Mutating a minibinder against an MgtE intracellular domain-containing protein

The target was a magnesium transporter MgtE intracellular domain-containing protein from Pseudomonadota.

Target sequence: MLFRILETHSNDVLLRALRAAVAAHRPAALRSLLHARGERAFARALGELSGRVIADALSMLPAPERAGVLQHLPRAARKRLHEVECADPRHVLHAHRVAMPPRLSASC

Starting binder sequence: VTEAERVRDEVFLLFAPAAAEVIVAELQEQGLHEAAREVHRAFERTLGRLRRDFSDVSPAHLEGVSRRLMRRVERIIERGIRRAA

Every structure and outcome here came from computed predictions of the interface, not from measurements.

The first mutant carried p.Ile77Val in helix 3 of the binder, where the isoleucine lay against target Met1 and Leu2. The mutation was predicted to impair binding relative to the starting design, which remained the template, meaning the best design so far. The mutant could not be placed reliably on the target. Valine is one carbon smaller, so it probably covered these hydrophobic residues less fully.

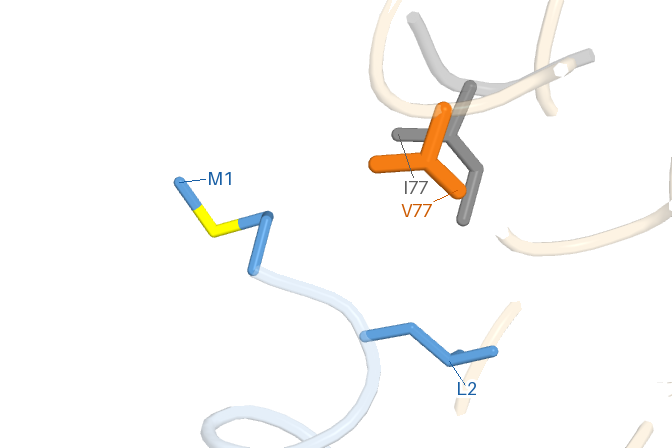
Binder mutation p.Ile77Val beside target Met1 and Leu2, with the old side chain in gray, the new one in orange and target residues in blue. The close-ups each come from a single predicted structure, whose polar contacts are dashed; the discussion ignores those that don't recur across predictions.

Next came p.Gln30Met in helix 1, replacing a glutamine that only grazed target Met1. The predicted effect was negative. No dependable binding geometry emerged, so the cause was unclear, although this marginal position may have suited a polar amide better than a hydrophobic chain of similar length.

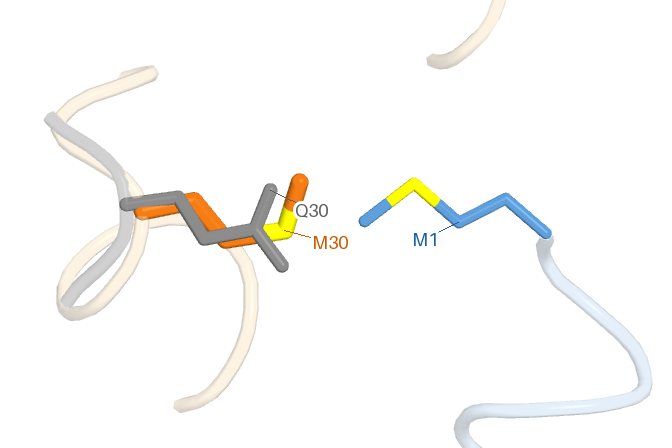
Binder mutation p.Gln30Met near target Met1, overlaid on the template's pose.

With p.Gln30Ala, the same glutamine at the edge of target Met1 was cut back to a methyl group. This was also predicted to impair binding, and the binder's placement was again uncertain. Alanine and methionine both sit well in helices and differ considerably in size, so their shared lack of a polar tip was a possible explanation.

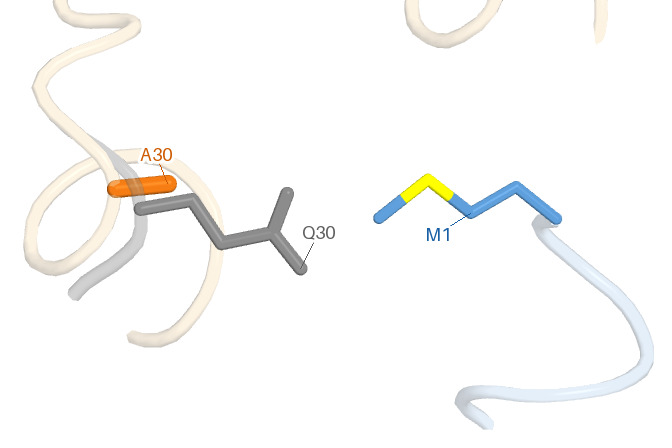
Binder mutation p.Gln30Ala near target Met1, overlaid on the template's pose.

The mutation p.Ala18Trp changed a helix 1 alanine that nestled against target Val13, Arg16 and Ala17. Its predicted effect on binding was negative, and Ala18 stayed. The model gave no trustworthy arrangement for the complex. A methyl group lets two helices approach closely, and the bulky indole ring most likely did not fit between them.

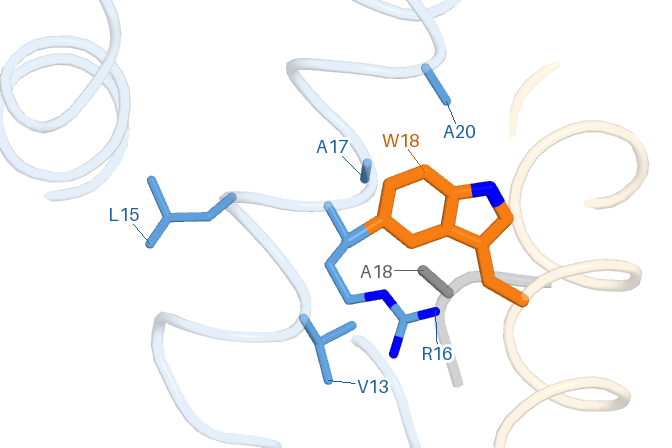
Binder mutation p.Ala18Trp with target Val13, Leu15, Arg16, Ala17 and Ala20.

Another mutant combined p.Ala19Gln, p.Glu38Gln and p.Glu74Arg. In the binder, Ala19 of helix 1 brushed target Leu6 and Val13, Glu38 of helix 2 had no consistent contact, and Glu74 of helix 3 rested on target Leu2. Together the mutations were predicted to impair binding, and none was kept. Their new contacts could not be assigned. Crowding by Gln19 or the charge reversal at position 74 could have contributed, but no mutation was tested alone.

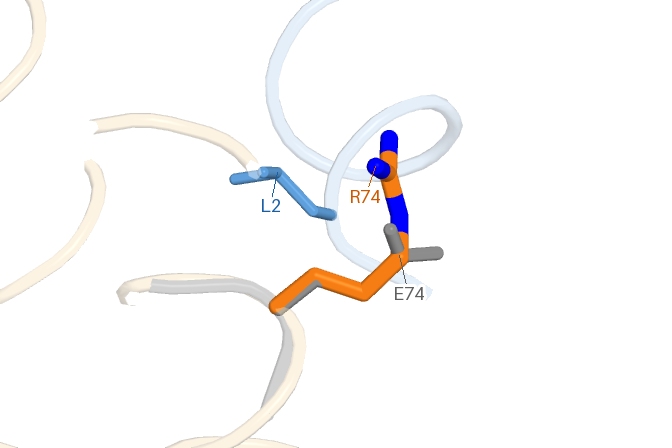
Binder mutation p.Glu74Arg beside target Leu2, overlaid on the template's pose.

The next combination was p.Val1Met, p.Phe15Leu and p.Ala25Glu. Binder Phe15, in helix 1, lay against target Val13 and Leu33, whereas neither Val1 in the terminal loop nor Ala25 in helix 1 engaged the target consistently. The predicted effect was strongly positive, and this mutant became the template.

Leu15 kept the contact with target Leu33 but no longer packed against Val13, Glu25 formed a salt bridge with target Arg16, and the binder's Met1 found no regular partner. Elsewhere, binder Val11 gained contact with target Ala29, and binder Val22 with target Arg16. Since binder Glu21 already paired with Arg16, that arginine now had glutamates from successive helical turns around it. The added charge pairing plausibly helped, and the smaller leucine may have let helix 1 settle better, but the gain could not be assigned to any one mutation.

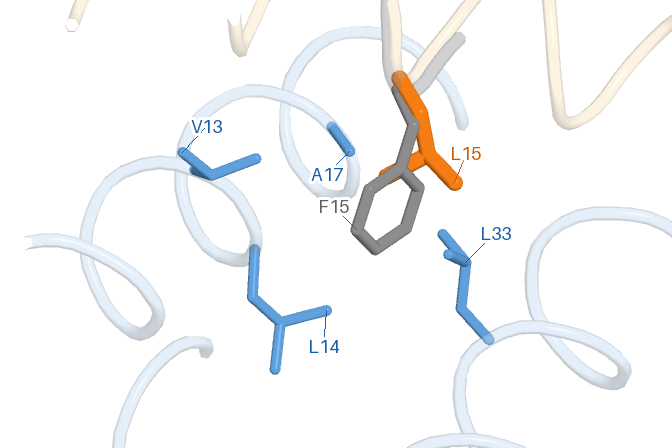
Binder mutation p.Phe15Leu with target Val13, Leu14, Ala17 and Leu33.

On this template, p.Glu10Met, p.Ile23Val and p.Glu25Arg were made together in helix 1. Glu10 had skimmed target Arg26, Ile23 had sat against target Leu2 and Leu6, and Glu25 had paired with target Arg16. The set was predicted to impair binding severely and was dropped. No reliable complex was obtained. Both glutamate replacements removed negative charge near a target arginine, one of them putting a positive charge in its place, while valine trimmed a hydrophobic contact. Any or all of these could have mattered.

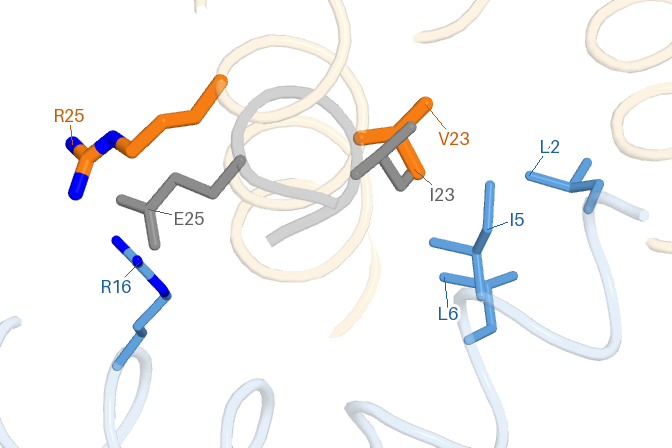
Binder mutations p.Ile23Val and p.Glu25Arg with target Leu2, Ile5, Leu6 and Arg16.

The single mutation p.Glu29Arg reversed the charge of a helix 1 residue that had no persistent contact with the target. It was predicted to improve binding and was carried forward. Arg29 made only glancing contact with target His9, which seemed too little to explain the result. A more favorable local charge balance, close to binder Glu25 and Glu26, was one possibility.

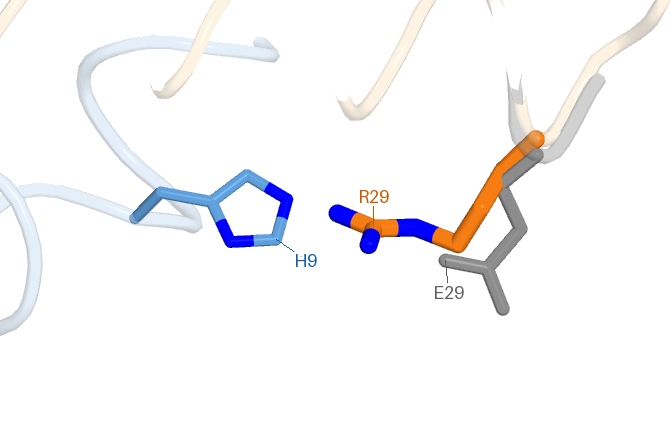
Binder mutation p.Glu29Arg near target His9.

Then p.Leu14Tyr, p.Leu15Val and p.Glu25Arg were combined in helix 1. In the template, binder Leu14 covered target Ala20 and Ala21, binder Leu15 met target Leu33, and Glu25 held its salt bridge to target Arg16. The predicted effect was strongly negative, so the template stood.

Tyr14 retained both alanine contacts and also reached target Ala24, Arg26 and Ala29, while Val15 only brushed target Val13, Ala17 and Leu33. Arg25 formed a salt bridge with target Asp12 but sat close to the positive charge of Arg16, and binder Val22 lost its contact with that arginine. Repulsion and looser packing at position 15 probably outweighed the new interactions, although the tyrosine itself may also have been unfavorable. Reaching more of the target did not guarantee a better prediction.

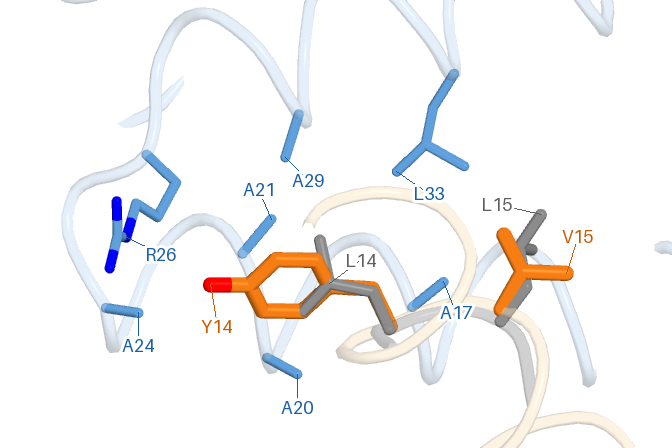
Binder mutations p.Leu14Tyr and p.Leu15Val with target Ala17, Ala20, Ala21, Ala24, Arg26, Ala29 and Leu33.

The mutation p.Leu14Lys replaced only the leucine lying over target Ala20 and Ala21. It was predicted to impair binding greatly, and the mutant had no well-defined position on the target. Alanine methyl groups offer nothing to compensate a charge, so lysine was probably a poor match for this nonpolar patch.

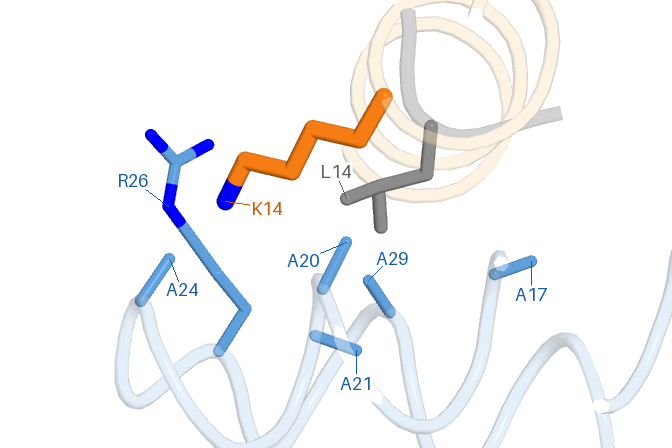
Binder mutation p.Leu14Lys overlaid on the template's pose, with target Ala17, Ala20, Ala21, Ala24, Arg26 and Ala29.

In p.Asp9Leu, the residue replaced was a helix 1 aspartate with no regular partner on the target. The predicted effect was positive, and Leu9 joined the template. The leucine did not engage the target steadily either, and the hydrogen bond from binder Glu26 to target His9 was lost, so the contacts did not explain the gain. Leucine favors helices much more than aspartate does and may have stabilized helix 1.

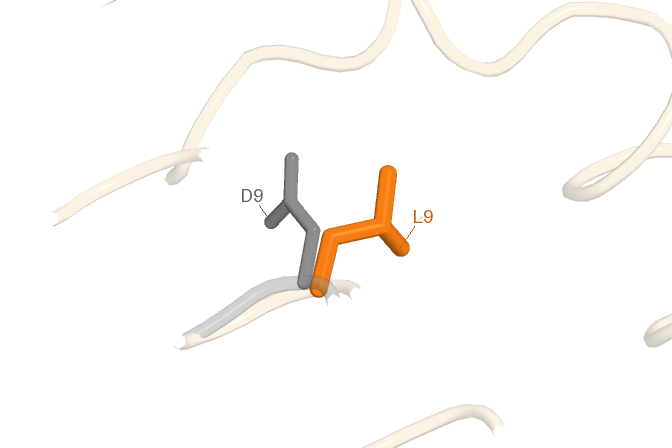
Binder mutation p.Asp9Leu, with no target residue near enough to be drawn.

Next, p.Glu21Asp shortened a helix 1 glutamate that both lay against target Arg16 and formed a salt bridge with it. Predicted binding was essentially unchanged, and the template kept Glu21. Aspartate preserved the packing and the salt bridge, suggesting that the charge mattered more here than the exact length.

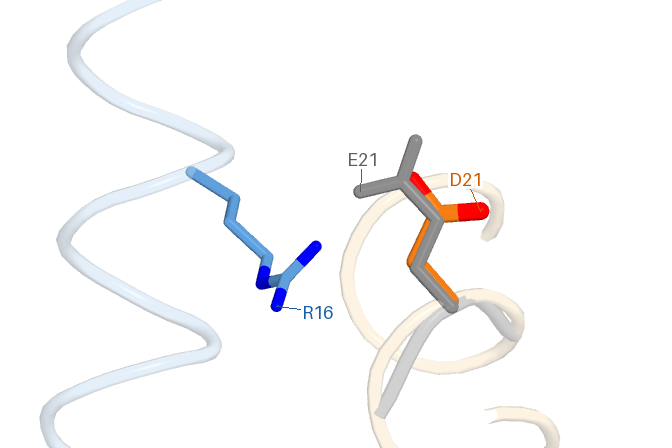
Binder mutation p.Glu21Asp beside target Arg16.

The same shortening was applied further along helix 1 as p.Glu26Asp, where the glutamate rested on target Ile5. This mutation was predicted to impair binding and was not retained. Asp26 still touched Ile5, so no lost contact accounted for the result. The missing methylene may have reduced the nonpolar surface offered to the isoleucine, or aspartate's lower helix propensity may have cost more at this site.

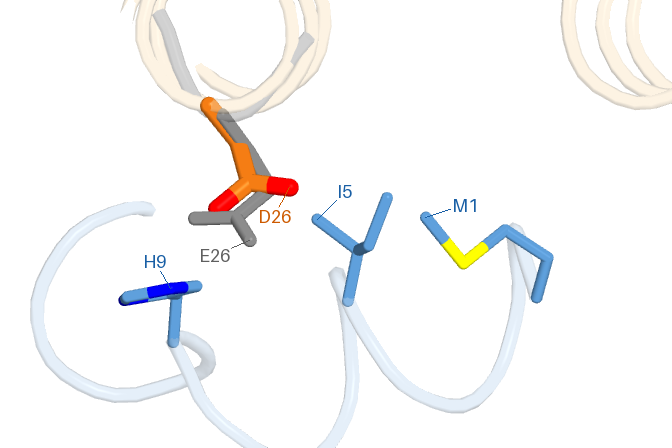
Binder mutation p.Glu26Asp with target Met1, Ile5 and His9.

The mutation p.Gln30Arg returned to the glutamine that lightly touched target Met1. Its predicted effect was about neutral, and Gln30 stayed. Arg30 packed more fully against Met1, with no evident benefit. Alongside the methionine and alanine results, this fitted a preference for a long side chain with a polar end, although those mutants had been made on an earlier template.

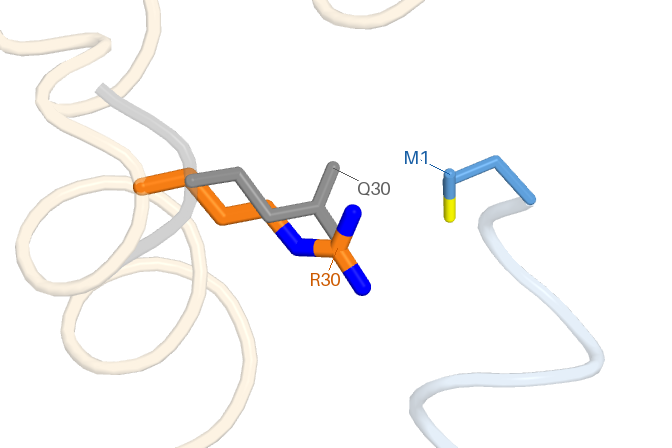
Binder mutation p.Gln30Arg beside target Met1.

With p.Val22Phe, an aromatic ring replaced the helix 1 valine that sat among target His9, Asp12, Val13 and Arg16. The predicted effect was large and negative. The mutant could not be positioned with confidence, but the likely problem was that a site enclosing a compact valine had no room for a phenyl ring.

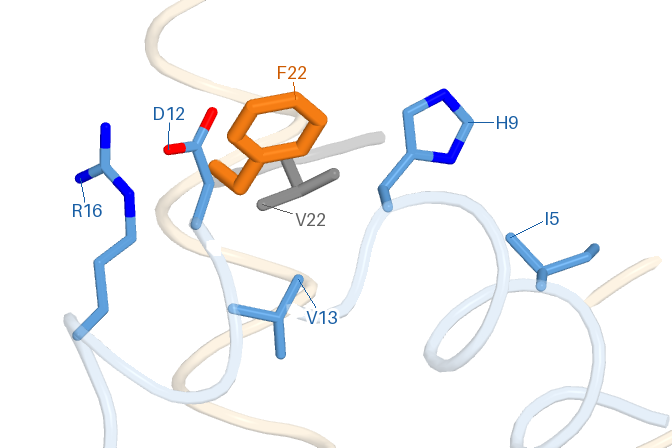
Binder mutation p.Val22Phe with target Ile5, His9, Asp12, Val13 and Arg16.

The mutation p.Val22Tyr put a hydroxyl-bearing ring in place of that same valine amid target His9, Asp12, Val13 and Arg16. It too was predicted to impair binding severely, and Val22 was retained. Again no reliable geometry emerged. The hydroxyl offered no apparent rescue despite the polar neighbors, which pointed to bulk as the problem shared by both rings.

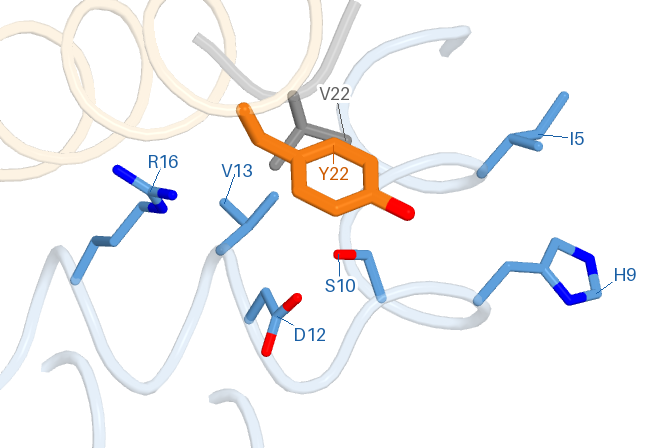
Binder mutation p.Val22Tyr with target Ile5, His9, Ser10, Asp12, Val13 and Arg16.

The best design overall carried p.Val1Met, p.Asp9Leu, p.Phe15Leu, p.Ala25Glu and p.Glu29Arg. Its interface was modelled with confidence, and the combined mutations were predicted to improve binding greatly over the start.

Final binder sequence: MTEAERVRLEVFLLLAPAAAEVIVEELQRQGLHEAAREVHRAFERTLGRLRRDFSDVSPAHLEGVSRRLMRRVERIIERGIRRAA

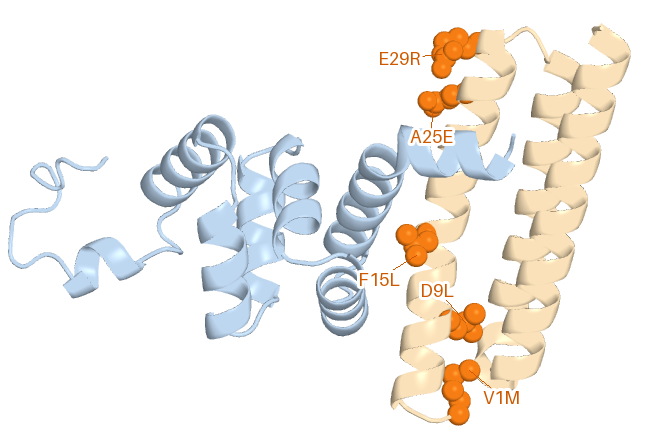
The whole final complex, with the target in pale blue, the binder in pale orange and side chains that differ from the start as orange spheres.

Taken together, the predictions favored a binder whose first helix laid small and medium nonpolar side chains along the target. Binder Val7 and Val11 met target Ala28 and Ala29, Leu14 covered target Ala20 and Ala21, and Leu15 reached target Leu33. At the center, binder Ala18 and Val22 sat against the target helix bearing Val13 and Arg16, and apparently needed to stay compact. Binder Ile23 covered target Leu2 and Leu6, while Val73, Glu74, Ile77 and Ile81 from helix 3 gathered around target Met1 and Leu2, with isoleucine preferred to valine at position 77.

Around this core, the predictions favored acidic residues at binder positions 21 and 25 facing target Arg16, with either acid acceptable at 21, and glutamate over aspartate at 26 against target Ile5. They also favored leucine at 9, arginine at 29 and, tentatively, a long polar residue at 30, for reasons the contacts left open. They argued against aromatic bulk at 18 or 22 and lysine at 14. Arginine at 25 and valine at 15 or 23 also looked worth avoiding, though these appeared only alongside other mutations.